User: The target is a ubiquitin-like domain-containing protein from Chloracidobacterium.

Target sequence: MSDVDITFRNENNGKEVEVTVSDDMTADAILRNLVEAGVIPNIPGATLVFRNMQLRPNQTLAQAGIVSGDTIGIFLNTRGGSAERRGQPAMGCPPRPLGA

Starting nanobody, numbered sequentially: QVQLQESGGGLVQAGGSLKLSCTASGLTSGIKALGWFRQIARKKREFVASINLRDGSTNYLDSVKGRFIISRDDAKNTLYLQMNSLKPEDTAVYYCAAGTNYNLNTSRGRIIYWGQGTQVTVSS

Folding the sequences together gives this model.
Amino acid sequence: MSDVDITFRNENNGKEVEVTVSDDMTADAILRNLVEAGVIPNIPGATLVFRNMQLRPNQTLAQAGIVSGDTIGIFLNTRGGSAERRGQPAMGCPPRPLGA
Amino acid sequence: QVQLQESGGGLVQAGGSLKLSCTASGLTSGIKALGWFRQIARKKREFVASINLRDGSTNYLDSVKGRFIISRDDAKNTLYLQMNSLKPEDTAVYYCAAGTNYNLNTSRGRIIYWGQGTQVTVSS
Repeated sequence: MSDVDITFRNENNGKEVEVTVSDDMTADAILRNLVEAGVIPNIPGATLVFRNMQLRPNQTLAQAGIVSGDTIGIFLNTRGGSAERRGQPAMGCPPRPLGA
Repeated sequence: QVQLQESGGGLVQAGGSLKLSCTASGLTSGIKALGWFRQIARKKREFVASINLRDGSTNYLDSVKGRFIISRDDAKNTLYLQMNSLKPEDTAVYYCAAGTNYNLNTSRGRIIYWGQGTQVTVSS
């Protein structure tokens, strides 16, 4: 029900955009909107990252504890995209396999 | 990528007029409305006016109805705000806005993209 004033940072190129977002939007809905607005390209496997934690697709900004003034990273998997969970590093990312 | 650049702000005496412009680039079908908000220091941005990109309908903050006119140039993706009969209480930073809903004066299920803002100062 609340708006949050946040910054999205594209972690691949460092570009930022300042927005106001309804905090009931899910990560998945936000990513679709960012693609439709041309902020990021339509690459499968894009994710939102806050405090080094990937938001789940159905997680809302409110559920992630995101408030006005926060910066949220956009991670684009430009290697042809896949799930990053296979063999992810500990602590921790798993070393392999390739996220695609 | 949607980009919004305002211009036309400045200092004007009460009773005067000013026309703001916003050049919008990178608009895609995901952008449903364009509009203007304003911000007095340390307050939240206040809705001023919007135009629905599908049907051209407009909405205004009650206190500016009859004094402010929002319009756009279809071919140039340029948004305007004609501000007449300006009052000292209209002093603010004016922001161009692009939104993913057809009515920018709603808080549900949408993203608003902001320009950098242009200062309007109305002297008494």

Every structure and binding effect here comes from computational prediction, not measurement.

Is binding lost with G30L/G109N/R110I? In the binder, CDR1's Gly30 grazes target Glu36. In CDR3, Gly109 and Arg110 hydrogen-bond through their backbones to target Ser22, and Arg110 forms a salt bridge with target Asp3.

Reply: Yes, predicted binding declines sharply. No reliable pose emerges, so the contacts cannot show which edit is responsible.

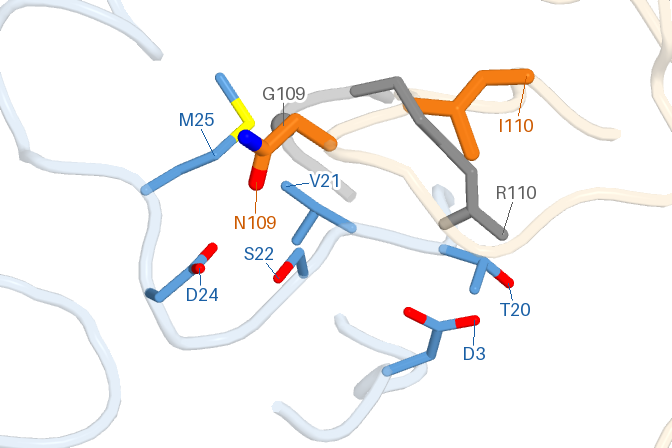
R110I and G109N near target Asp3 and Ser22, with old side chains gray, new ones orange and target residues blue. Dashes in these pictures mark polar contacts in a single prediction; the text goes by what most predictions agree on, which may be fewer bonds.

User: Is R110F alone, replacing the partner of target Asp3, likely to gain or lose affinity?

Reply: Likely to lose it. The pose shifts, and Phe110 occupies the largely hydrophobic patch of target Val19, Val21, Met25, Ile30, Asn33 and Leu34. Binder Ile111 leaves both valines, suggesting that the ring competes for its place and pulls CDR3 out of register.

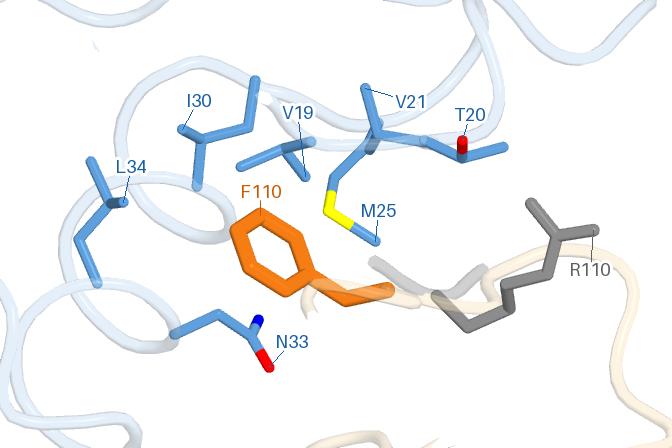
R110F with target Val19, Val21, Met25 and Leu34.

User: Would G30R/R110N help or hurt? It changes the glycine beside target Glu36 and the arginine paired with target Asp3.

Reply: Hurt, by prediction. Arg30 forms a salt bridge with target Glu36, but Asn110 only brushes target Thr20 and Val21, and binder Thr100 loses its hydrogen bond to target Asn33. The new charge pair apparently cannot cover the losses.

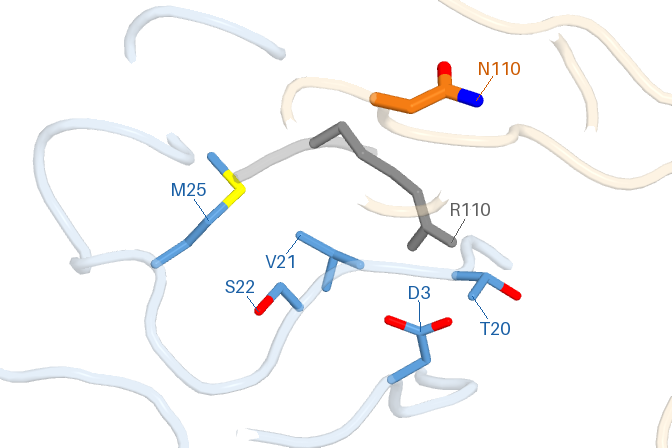
R110N with target Asp3, Thr20 and Val21.

User: Label I111Y as gain, loss or neutral. CDR3's Ile111 rests against target Val19, Val21, Met25, Ile30 and Asn33.

Reply: A large predicted loss, with no dependable pose. Tyrosine's bulky, hydroxyl-tipped ring probably fits this patch less well than a compact aliphatic side chain.

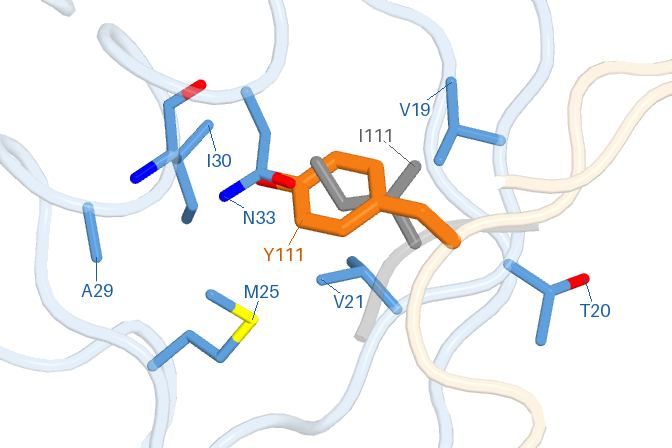
I111Y with target Val19, Val21, Met25 and Ile30.

User: Is T100N/R110V/Y113Q an improvement or a regression? Within CDR3, Thr100 hydrogen-bonds to target Asn33, Arg110 pairs with target Asp3, and Tyr113 covers target Val17, Val19, Leu34, Ala37 and Val39.

Reply: A severe predicted regression, leaving no credible pose. Polar glutamine plausibly suits that nonpolar surface poorly, though the other edits could also be responsible.

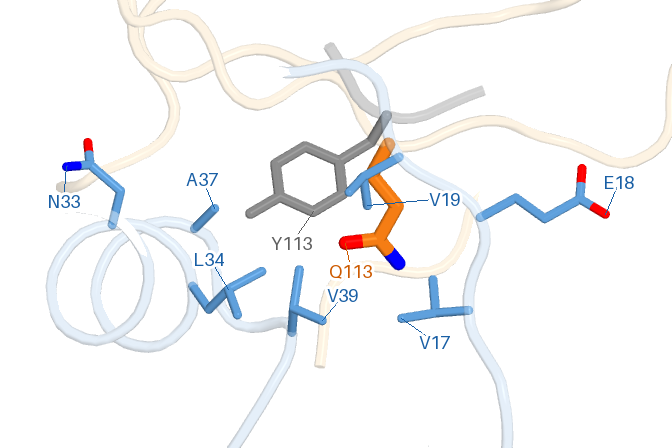
Y113Q with target Val17, Val19, Leu34, Ala37 and Val39.

User: Would the nanobody bind better or worse after R108Y? CDR3's Arg108 only skims target Ser22.

Reply: Neither, predicted binding is similar. Tyr108 leans on target Met1, probably too peripheral a contact to matter. The starting design remains the template.

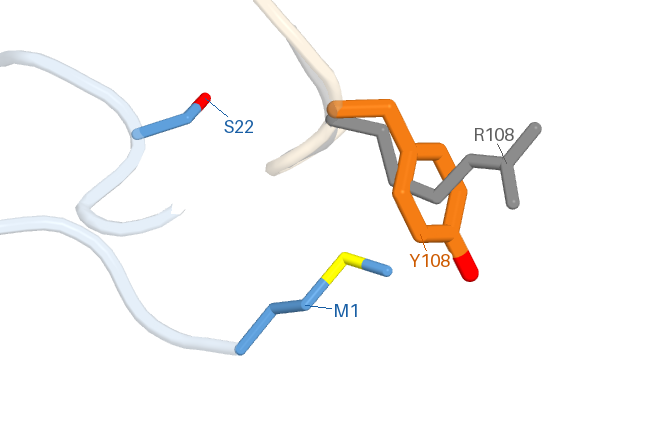
R108Y with target Met1 and Ser22.

User: Is binding lost with T28I/G109S? CDR1's Thr28 hydrogen-bonds to target Glu36's backbone and touches target Ala37, while Gly109 bonds to target Ser22.

Reply: Yes, modelled binding declines. Ser109 hydrogen-bonds to target Asp24, but Ile28 makes only glancing contact with target Glu36 and Ala37. Losing threonine's hydroxyl may contribute, as may the lost bond between binder Thr100 and target Asn33.

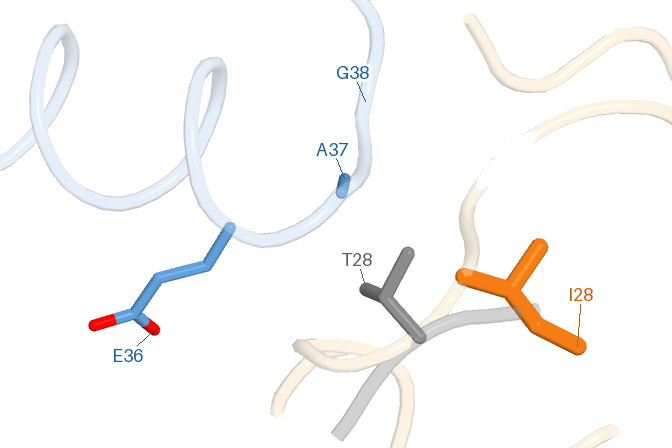
T28I with target Glu36, Ala37 and Gly38.

User: Assess whether S29D/T100L/N105P gains or loses affinity. Thr100 bonds to target Asn33, while CDR1's Ser29 and CDR3's Asn105 make no lasting contact.

Reply: Likely to gain, and it becomes the template. Leu100 lies along the target's helix at Asn33, Glu36 and Ala37, while Asp29 and Pro105 make no stable contact. Binder Arg110 switches from target Asp3 to Glu36, framework Arg45 pairs with target Asp5, and binder Ile111's backbone bonds to target Asn33. Leucine may seat the loop more snugly, but this variant does not isolate it.

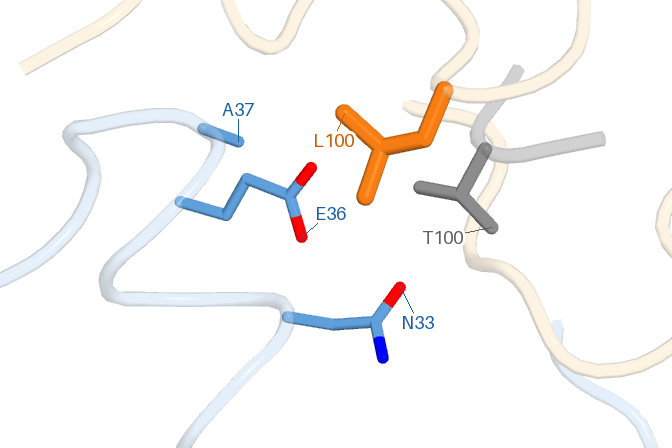
T100L with target Asn33, Glu36 and Ala37.

User: Would L100T/P105N help or hurt? It reverts the leucine on the target's helix and the noncontacting proline.

Reply: It is predicted to hurt. Thr100 regains its bond to target Asn33, binder Arg110 returns to target Asp3, and the new links from binder Arg45 and Ile111 disappear. Asp29 alone therefore seems insufficient for the gain.

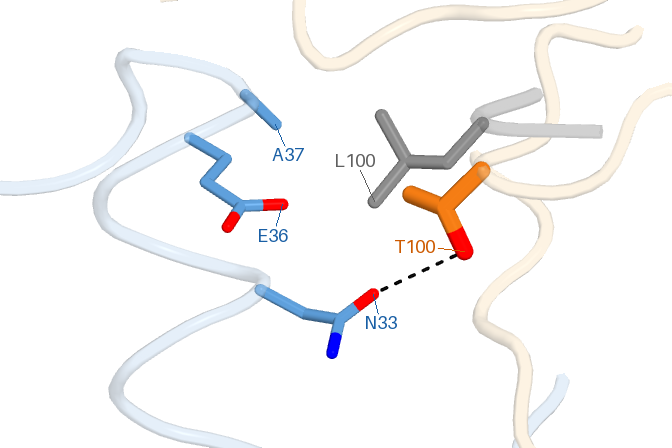
L100T with target Asn33, Glu36 and Ala37.

User: Is T28S/G30F/R110W a gain, a loss or neutral? All three binder positions meet target Glu36: Thr28 bonds to its backbone, Gly30 grazes it and Arg110 pairs with its charge.

Reply: A heavy computed loss, without a trustworthy pose. Tryptophan cannot keep the salt bridge, and two new rings might crowd the helix, but the causes cannot be separated.

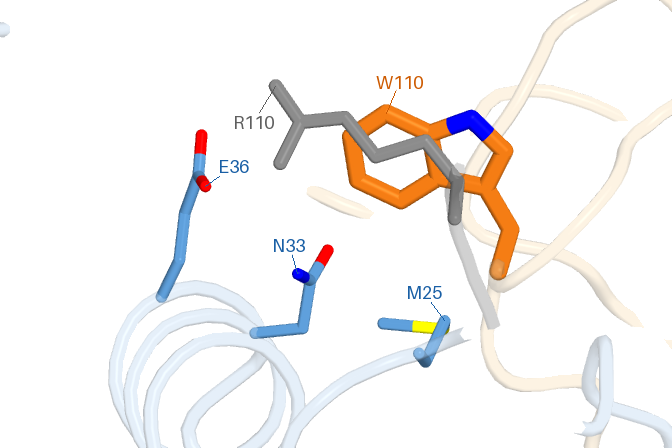
R110W with target Met25, Asn33 and Glu36.

User: Is L100K an improvement or a regression over the template? Leu100 contacts target Asn33, Glu36 and Ala37.

Reply: A major predicted regression. Lys100 hydrogen-bonds to target Asn33 and forms a salt bridge with target Glu36, but binder Arg110 and Ile111 lose their own bonds to those residues. Lysine seems to take its neighbors' partners while giving up leucine's nonpolar packing.

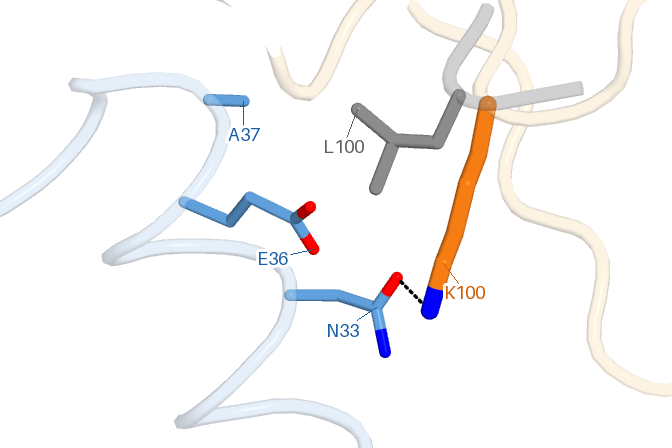
L100K with target Asn33, Glu36 and Ala37.

User: Would binding be better or worse after R110F/I111V? Arg110 pairs with target Glu36, and Ile111 fills the patch around target Val21.

Reply: Much worse, the predictions suggest, and no convincing pose forms. Phenylalanine removes the charge and valine may underfill the patch, though neither is isolated here.

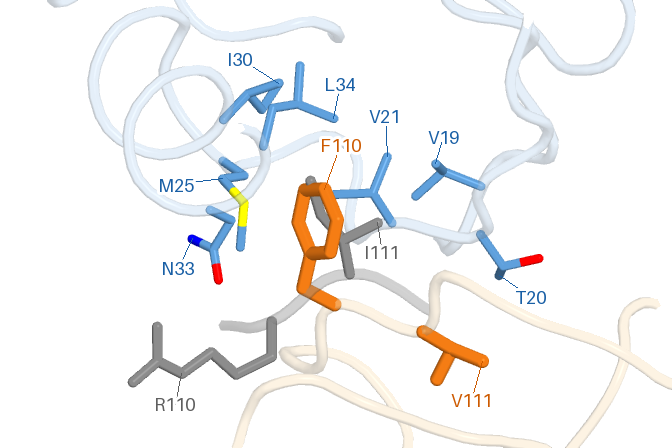
R110F/I111V with target Val19, Val21, Met25 and Asn33.

User: Is binding lost with L100T/R108S? Leu100 lies on the target's helix, while Arg108 has no consistent partner.

Reply: Yes, predicted binding falls. Thr100 hardly reaches target Asn33, and Ser108 brushes target Met1 and Ser22. Binder Arg110 again returns to target Asp3, this time with Pro105 retained, which suggests that Leu100 supports the template's arrangement.

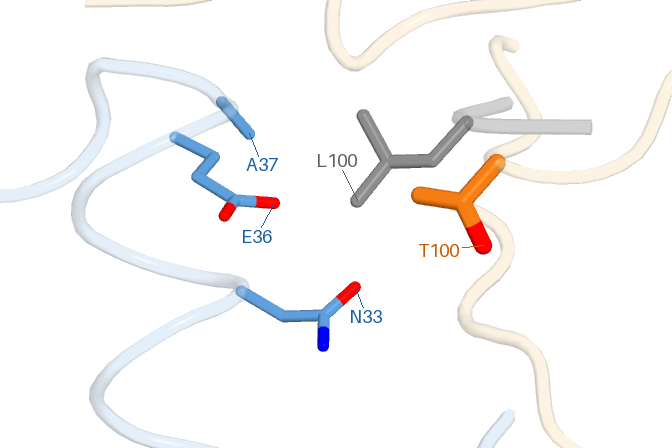
L100T with target Asn33, Glu36 and Ala37.

User: Is T28S/R110K/I111N likely to gain or lose affinity? Thr28 and Arg110 both engage target Glu36, and Ile111 sits on the hydrophobic patch.

Reply: Likely to lose a great deal, and the pose is unreliable. Serine keeps a hydroxyl and lysine a charge, so polar asparagine on that patch is the leading suspect, though unproven.

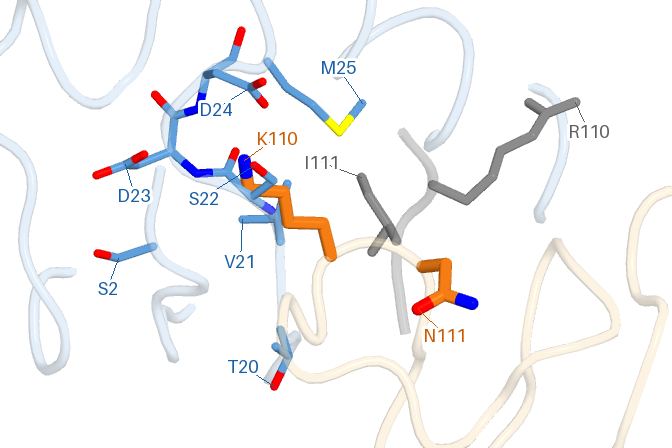
I111N/R110K overlaid on the template's pose, with target Thr20, Val21, Ser22 and Met25.

User: Would S107T help or hurt? CDR3's Ser107 has no persistent contact in the template.

Reply: Help, by prediction, and the edit is carried forward. Thr107 hydrogen-bonds to target Asp3 and rests against target Thr20. Its extra methyl group probably adds packing and helps orient the hydroxyl.

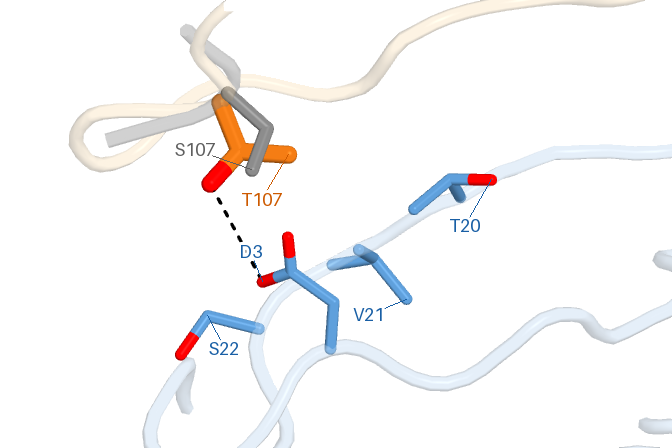
S107T with target Asp3 and Thr20.

User: Label T107P/Y113L as gain, loss or neutral. Thr107 engages target Asp3 and Thr20. Tyr113 covers target Val17, Val19, Leu34, Ala37 and Val39, and bonds to target Asn33's backbone.

Reply: A large predicted gain, making this the template. Pro107 has no regular contact, and Leu113 keeps only target Val19, Ala37 and Val39. Framework Val2 now touches target Val39 and takes over binder Gln1's backbone bond to target Gly38. Leucine may allow a closer fit and proline may stiffen CDR3, but neither can be credited alone.

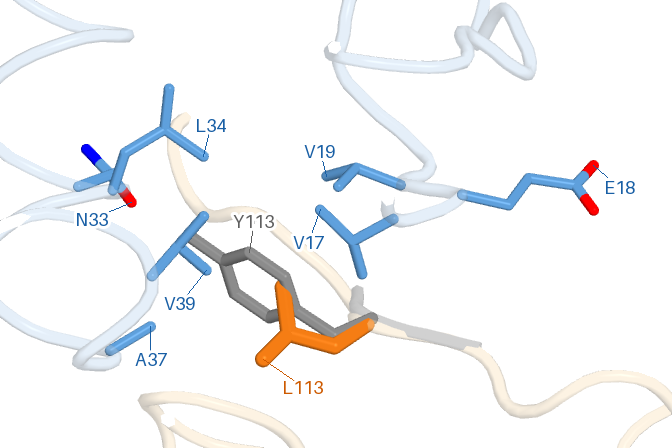
Y113L with target Val19, Leu34, Ala37 and Val39.

User: Is L100V/L113F an improvement or a regression? Leu100 lines the target's helix, and Leu113 touches target Val19, Ala37 and Val39.

Reply: A steep predicted regression. Phe113 adds target Val17 and Leu34, but Val100 scarcely reaches the helix. Binder Val2 loses its contacts, and binder Arg110 its salt bridge. Valine may be too short, the ring too bulky, or both.

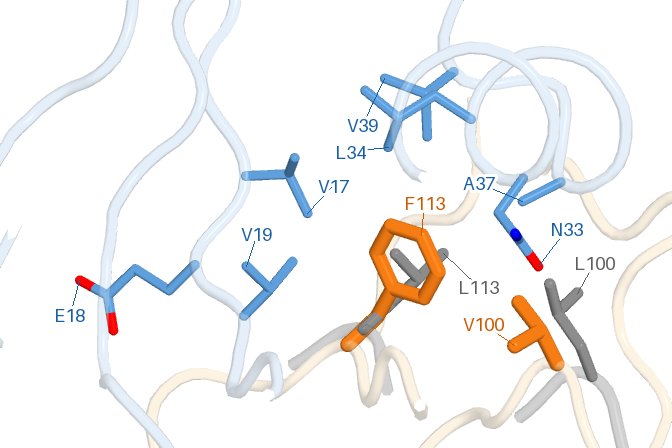
L113F/L100V with target Val19, Asn33, Leu34 and Ala37.

User: Would the nanobody bind better or worse after I111Q? Ile111 contacts target Val19, Val21, Met25, Asn33 and Leu34.

Reply: Far worse, as modelled. The pose changes, leaving Gln111 loosely near target Lys15, Glu16, Val17, Gly38 and Val39. Burying a polar amide in the original patch is probably too costly.

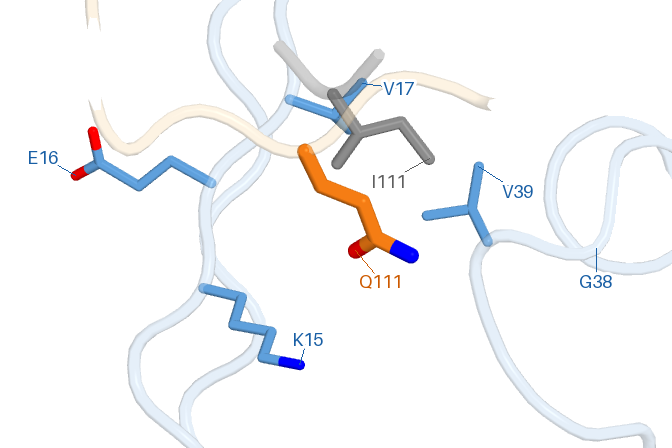
I111Q with the template overlaid on the variant's pose, near target Lys15, Val17 and Val39.

User: Which design is best overall?

Reply: The one carrying S29D/T100L/N105P/S107P/Y113L, which has a confidently modelled interface and far better predicted binding than the start.

Its sequence: QVQLQESGGGLVQAGGSLKLSCTASGLTDGIKALGWFRQIARKKREFVASINLRDGSTNYLDSVKGRFIISRDDAKNTLYLQMNSLKPEDTAVYYCAAGLNYNLPTPRGRIILWGQGTQVTVSS

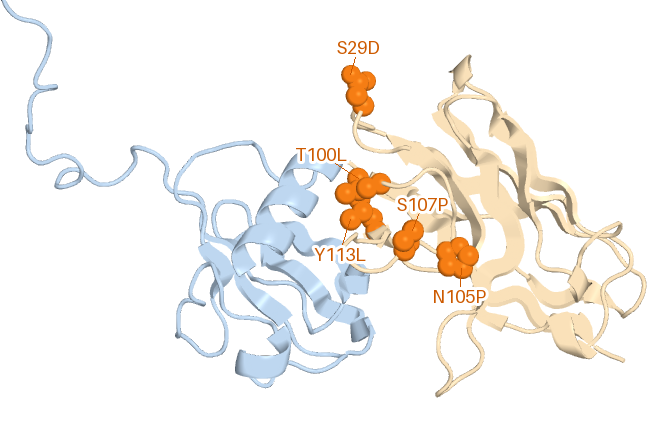
The final complex, with the target pale blue, the binder pale orange and side chains changed from the start as orange spheres.

User: What does this target want from a binder?

Reply: The predictions favor well-fitted aliphatic side chains in CDR3: Ile111 on the patch around target Val19, Val21, Met25 and Leu34, and Leu100 along the helix at target Asn33, Glu36 and Ala37. The best design also sets Leu113 against target Val19, Ala37 and Val39, although that leucine and the CDR3 prolines only appear alongside other edits.

Polar links surround this core. Binder Arg110 pairs with target Glu36, binder Thr28 bonds to that residue's backbone, and binder Arg45 pairs with target Asp5 and Glu18. Binder Ile112 and framework Trp114 make backbone bonds to the target's strand at Thr20 and Glu18. Binder position 108 appears more tolerant.

The predictions argue against polar or aromatic replacements for Ile111, a lysine or shorter side chain at binder position 100, and replacing Arg110. They also disfavor adding a salt bridge or a broader contact that displaces the interactions around it.